# Fitting a minibinder to a DUF6262 family protein

The binder covers a mostly helical surface of a DUF6262 family protein from Actinomycetes, where arginines and lysines flank a nonpolar strip, with a polar and aromatic patch nearby. All structures are computed, and every effect comes from comparing predicted interfaces rather than from measurement.

Target sequence: MTRTRGQRTAVLAAAAKARSEAKTKAAERAIRTLVKRDVPVTFQAVQREAGVSHSFLYNQRDLRSRIEHLRSRSTPKSPSAITPDAESTLVHALTTERARLRKEHRAEIKALKEALEQAHGQIIALRRELEQRPRKRLED

Starting binder, 83 residues: SGSSEEEAEEANREYLEREIRVIMPIADELEERGVSLEKILEVWDWLDSDETPQEILDALDIPVTAEELEEFRRRYMEALAAQ

Modelled complex:
Amino acid sequence: MTRTRGQRTAVLAAAAKARSEAKTKAAERAIRTLVKRDVPVTFQAVQREAGVSHSFLYNQRDLRSRIEHLRSRSTPKSPSAITPDAESTLVHALTTERARLRKEHRAEIKALKEALEQAHGQIIALRRELEQRPRKRLED
Amino acid sequence: SGSSEEEAEEANREYLEREIRVIMPIADELEERGVSLEKILEVWDWLDSDETPQEILDALDIPVTAEELEEFRRRYMEALAAQ
């Protein structure tokens, strides 16, 4: 809150550069990991493994070219590469399970927050009731 | 002519400049609401993710709604995809 607009812009610019460098390194490691494990190198696989967006990968010409090259050369017609149904089924199942777990987690957090708010509201109401009572209980 | 390495470097520089230009108005809106720069950077990471708005709201105490966060991400992603 105390930074000037120029200082904020400089911080954001440095962050953009650092994020790009970190994402590039993460994508490179992801590609090596996928190749080593003999997993098809696809944009979706690199995105998931590296935690980077599709837009980032497409704008990084070297990474994009490498992914496209490895996809076409490293395992043409291999069981892993030529079974897009198996890969698609696995990705769909993992995506569905991740979505289900996130939905369950979000529901649990919501229920806990609602219970906490209800309990807190009851405490506030009881304290207000006590403050409005005549002070006869202390005299007894 | 065929100086593709120089074109790739220029494209990456242009991507970074575009990313900064896109994040600046979002950062301005968050700053007006009292969101610290540190939290703005975390929101920026969330904009790039596939996480729900509630996940960042649960992690950060920031004065924005889930609907506003979805609009921020939509605006961010569309601006980055444009030429």

Mutations always refer to the binder. Each mutant is made from the best design so far and compared with it.

## The nonpolar strip and its charged borders

Binder A27, in helix 1, grazes target R8 and L12, while D28 forms a salt bridge with that arginine. If A27V and D28E were the only differences, would binding remain the same?

Result: No, predicted binding falls sharply, and no reliable complex emerges. Both side chains grow, so crowding near target R8 is plausible.

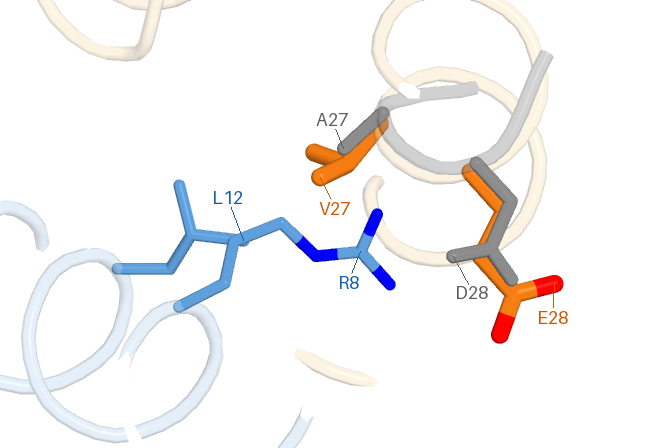
A27V and D28E overlaid on the earlier pose near target R8 and L12, with old side chains gray, new ones orange and target residues blue. Dashes in these pictures mark polar contacts in a single prediction; some don't hold up in repeat predictions, and the text doesn't count them.

Binder E7 has no lasting contact, I20 rests against target A13 and A16, and helix 2's L37 meets target R3, R8 and V11. Which way do E7R, I20N and L37R shift affinity?

Result: Steeply downward in the prediction, with no dependable placement. Two nonpolar contacts turn polar, and the arginine at 37 probably faces repulsion from the target's own.

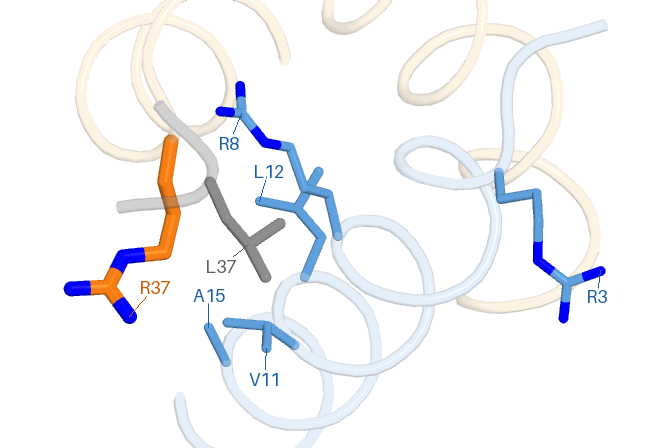
L37R near target R3, R8 and V11.

Binder R18 hydrogen-bonds to target N59, and helix 2's D45 pairs with target R19. What do R18D and D45Y do to the interaction?

Result: They are predicted to loosen it, leaving the pose uncertain. Aspartate probably cannot reach as arginine does, and tyrosine cannot form a salt bridge.

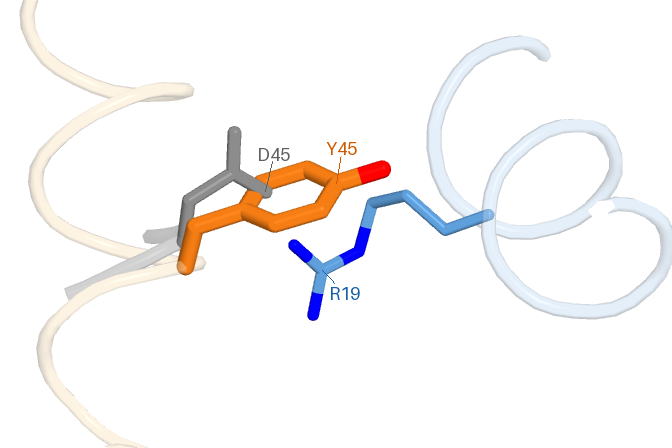
D45Y overlaid on the earlier pose beside target R19.

Binder E19 also pairs with target R19; loop residue E51 brushes target R102, and helix 3's D58 makes no regular contact. Would binding survive E19K, E51K and D58Y unchanged?

Result: No, it is expected to decrease, and the binder cannot be placed reliably. Turning acids into lysines near arginines likely replaces attraction with repulsion.

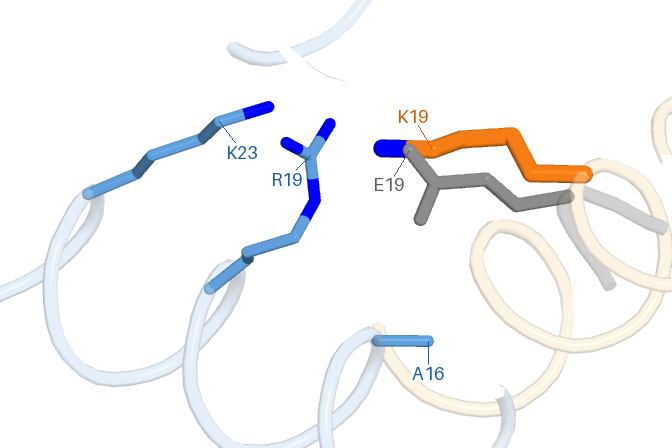
E19K overlaid on the earlier pose near target R19 and K23.

## Helix 1 and the patch around target S55

Binder L80, in helix 4, just reaches target S55. In which direction does L80F move affinity?

Result: Neither; predicted affinity is about unchanged, and leucine stays. The ring only skims target S55 and N59, apparently burying too little to matter.

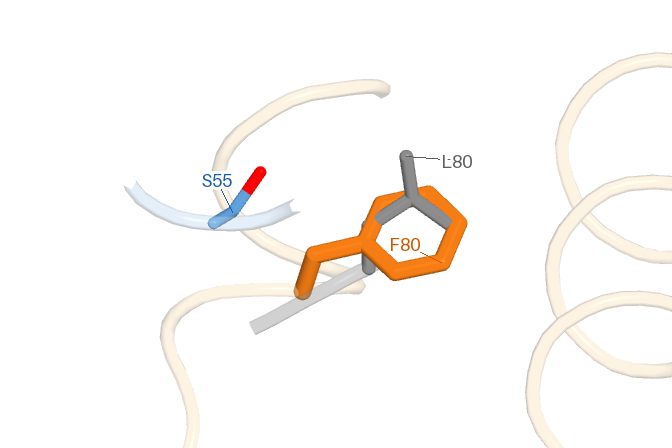
L80F beside target S55.

Binder L16 lies against target A16, E19 pairs with target R19, and helix 2's D48 bridges to target R19 and K23. How do L16E, E19L and D48T affect the interaction?

Result: The modelled interaction loosens. Binder E16 lies along target A16 and K17, L19 meets target A16, and T48 has no partner. These contacts seem poor compensation for the lost salt bridges.

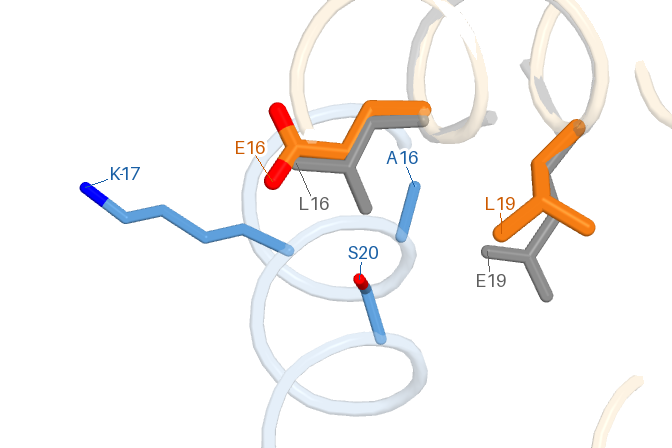
L16E and E19L near target A16, K17 and S20.

Binder A11 has no regular partner, M24 grazes target R8, T9 and L12, and E51 brushes target R102. With A11S, M24D and E51Q, would binding stay the same?

Result: No, predicted binding increases, and all three are carried forward. Binder S11 hydrogen-bonds to the backbone of target N59 and rests against R61. Binder D24 forms salt bridges with target R5 and R8, while Q51 makes no lasting contact. The new polar pairings likely help, though the mutations' shares cannot be separated.

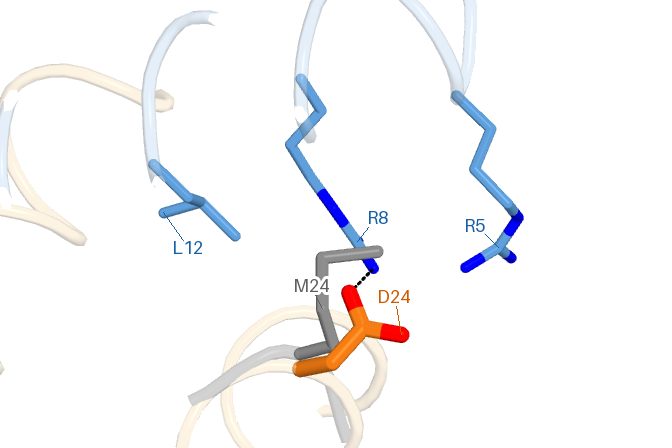
M24D near target R5, R8 and L12.

Binder L16 now contacts target A16 and K17, and E19 pairs with target R19 and K23. Where do L16F and E19N send affinity?

Result: Far downward, the model predicts. The phenylalanine also reaches target S20, but the asparagine holds nothing and the binder shifts. Lost charge pairing, added bulk or both may be responsible.

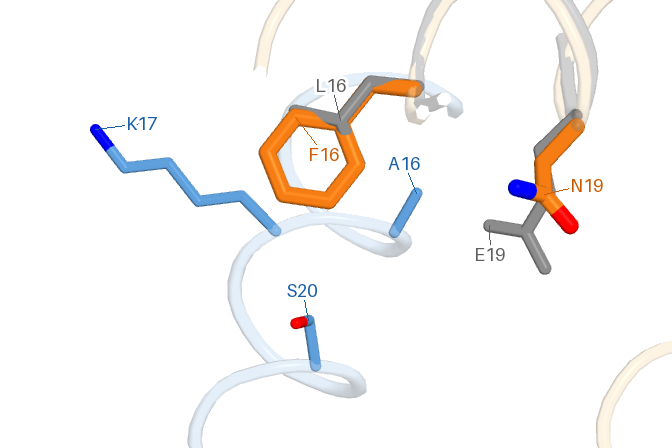
L16F and E19N near target A16, K17 and S20.

Binder A81, in the C-terminal tail, lightly touches target S55. What does A81W do to the interaction?

Result: Nothing notable; the predicted interaction holds, and alanine stays. Tryptophan settles against target S55, but contacts come and go elsewhere, perhaps cancelling out.

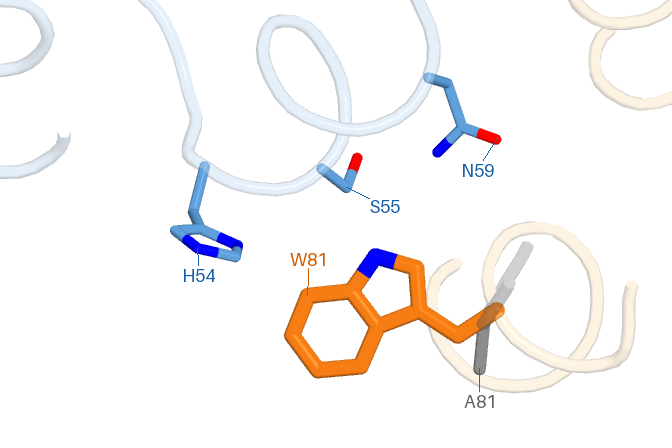
A81W near target H54, S55 and N59.

## The binder's ends and the face toward target L12

Binder S3 and Q83 sit at opposite ends of the chain, neither consistently touching the target. Would S3H and Q83Y leave binding as it is?

Result: No, computed binding decreases. Neither new residue engages the target, so the contacts offer no explanation.

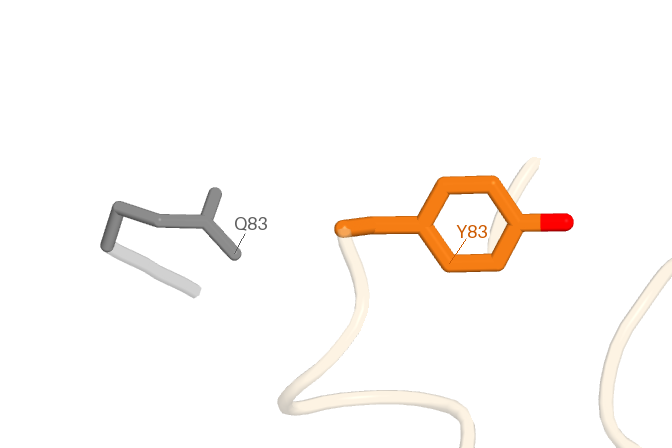
Q83Y, with no target residue close enough to draw.

Binder I23, in helix 1, grazes target L12, and Q83 has no fixed partner. Which way do I23N and Q83Y push affinity?

Result: Predicted affinity plunges, and no trustworthy pose remains. The previous mutant also carries Q83Y and suffers less, which suggests that asparagine fits poorly beside the target's leucine.

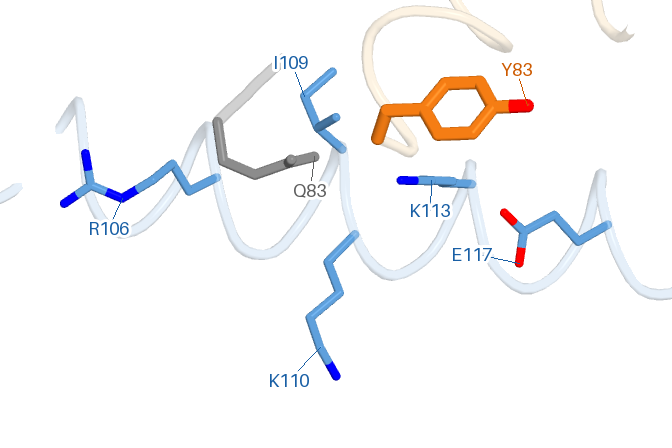
Q83Y overlaid on the earlier pose near target K110, K113 and E117.

Binder A27 now sits against target R8. What does A27Q do to the interaction?

Result: It loosens the predicted interaction. Glutamine touches target R8 and L12, but binder E31 and L37 lose their packing with that arginine. Together with the valine mutant, this suggests that position 27 has little spare room.

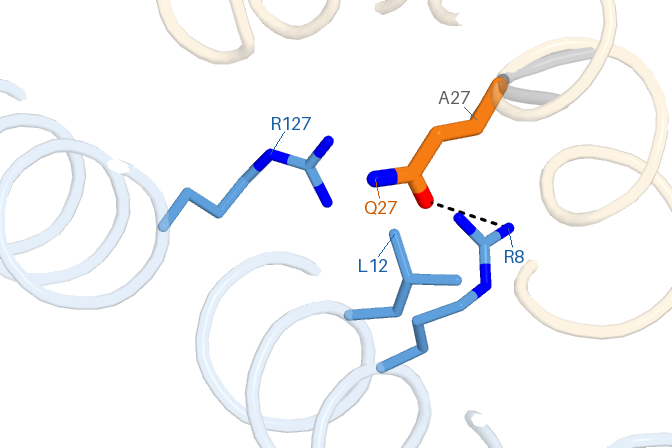
A27Q near target R8 and L12.

Binder E19 pairs with target R19 and K23, I20 covers target A13 and A16, and Q83 is free. Would binding be the same with E19Y, I20W and Q83V?

Result: No, it is predicted to fall greatly. The tyrosine and valine find no partners, the tryptophan meets target T9 and A13, and the pose moves. The large ring may displace helix 1 just as the salt bridges are lost.

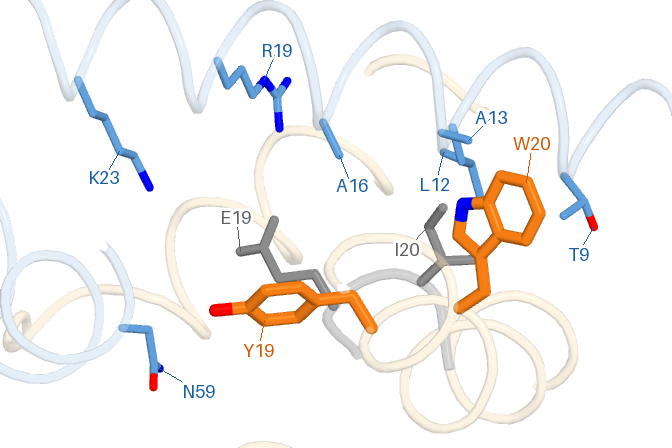
E19Y and I20W near target T9, A13, R19 and K23.

Tail residue A82 of the binder brushes target N59. In which direction does A82P shift affinity?

Result: Upward; predicted affinity rises, and P82 is carried forward. Proline nestles against target S55 and Y58. Its ring suits an aromatic neighbour and may also steady the tail.

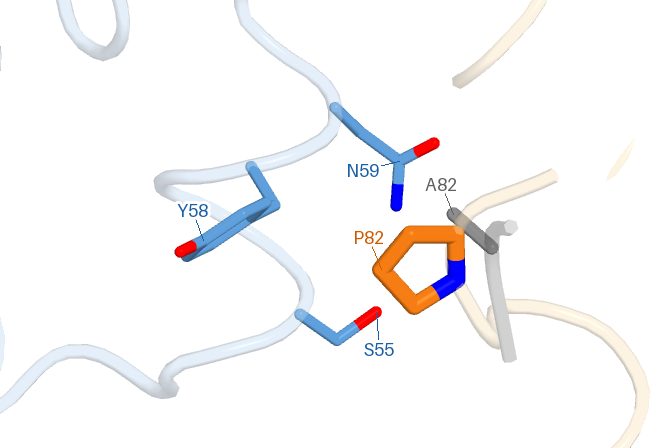
A82P near target S55, Y58 and N59.

## Helices 1 and 2 around target R8 and R19

Binder N12 hydrogen-bonds to target S20 and Q60, and D48 pairs with target R19 and K23. What do N12L and D48E do to the interaction?

Result: The computed interaction loosens. Glutamate keeps the salt bridges, whereas leucine only skims target S20 and Q60. The missing hydrogen bonds are the likelier cause.

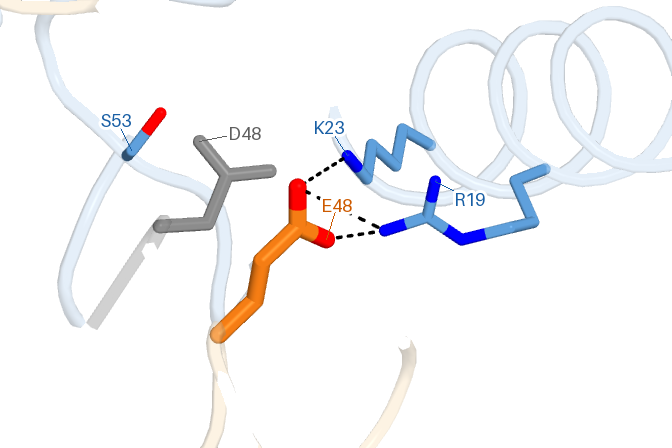
D48E near target R19, K23 and S53.

Binder D24 engages target R5, R8 and T9; L37 meets target R3 and V11; and helix 2's W44 covers target L12, A15, A16 and R19. Would D24W, L37I and W44E preserve binding?

Result: No, predicted binding drops heavily. Binder W24 lies against target T9 and L12, I37 meets target R8, V11 and L12, and E44 pairs with target R19. Losing the aspartate's salt bridges and hydrogen bonds probably outweighs these additions.

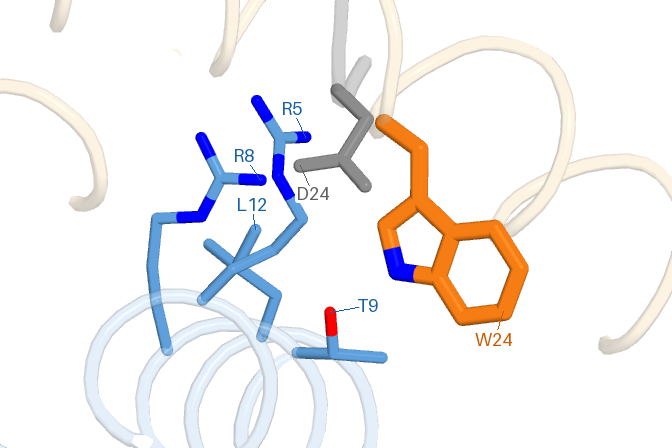
D24W near target R5, R8, T9 and L12.

Binder D24 and D28 both pair with target R5 and R8, while W44 spans the nonpolar strip. Which way do D24E, D28E and W44L move affinity?

Result: Downward; modelled affinity drops. Binder E24 keeps only target T9, E28 keeps only target R5, and L44 just grazes target L12 and R19. The longer acids seem misaligned with target R8 despite their unchanged charge.

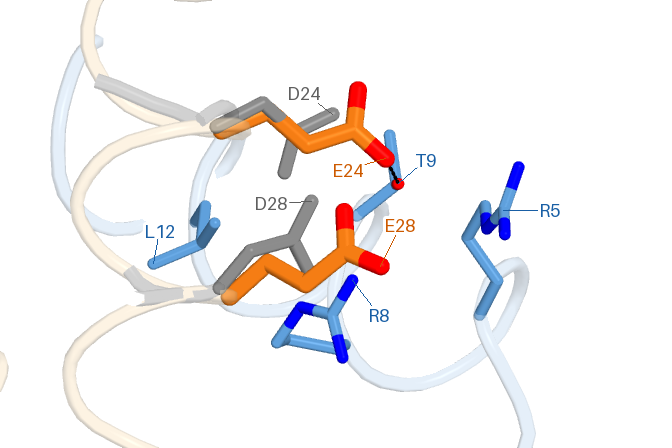
D24E and D28E near target R5, R8 and T9.

Binder W44 covers target L12, A15, A16 and R19, while helix 4's M77 makes no regular contact. What do W44S and M77A do to the interaction?

Result: They tighten the predicted interaction, and both are kept. Serine only brushes target L12 and R19, and alanine has no partner. Binder L41 now reaches target V11 and L12, and D48 hydrogen-bonds to target S53, although some salt bridges lapse. Removing bulk may let helix 2 settle differently, but neither mutation is tested alone. The tryptophan is evidently dispensable here, so the two earlier mutants replacing it may owe their losses to their other mutations.

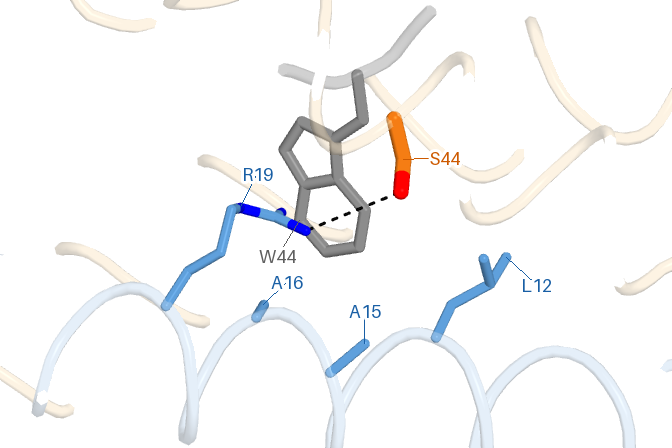
W44S near target L12, A15, A16 and R19.

## What this target wants

The best design overall carries A11S, M24D, W44S, E51Q, M77A and A82P. Its interface is confidently modelled, and its predicted binding is far better than at the start.

Final binder: SGSSEEEAEESNREYLEREIRVIDPIADELEERGVSLEKILEVSDWLDSDQTPQEILDALDIPVTAEELEEFRRRYAEALAPQ

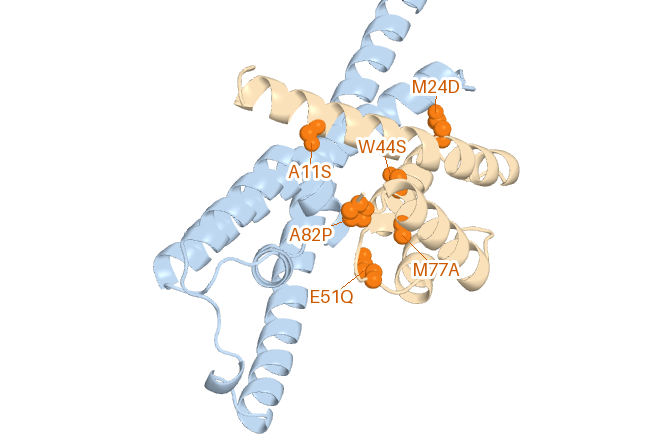
The final complex, with the target pale blue, the binder pale orange and side chains that differ from the start as orange spheres.

The predictions favor acids facing the target's basic residues: binder D24, D28 and E31 around target R5 and R8, binder E19 at target R19, and binder D48 at target K23. Aspartate appears preferable to glutamate at 24 and 28.

Along the nonpolar strip from target V11 to A16, they favor aliphatic side chains at binder positions 16, 20, 23, 37 and 41, with alanine at 27. Serine at 44 works alongside alanine at 77.

Around target S55 to R61, they favor hydrogen bonding from binder S11, N12 and R18, the ring of Y15 against target F56, and proline at 82 against target Y58.

They disfavor positive charges facing the target's arginines, loss of the acid at 19, polar replacements at 20 and 23, and extra bulk at 20, 24 and 27. Larger rings at 80 and 81 bring no predicted benefit. Because most mutations come in groups, the evidence for individual positions is firmest at 27, 80, 81 and 82.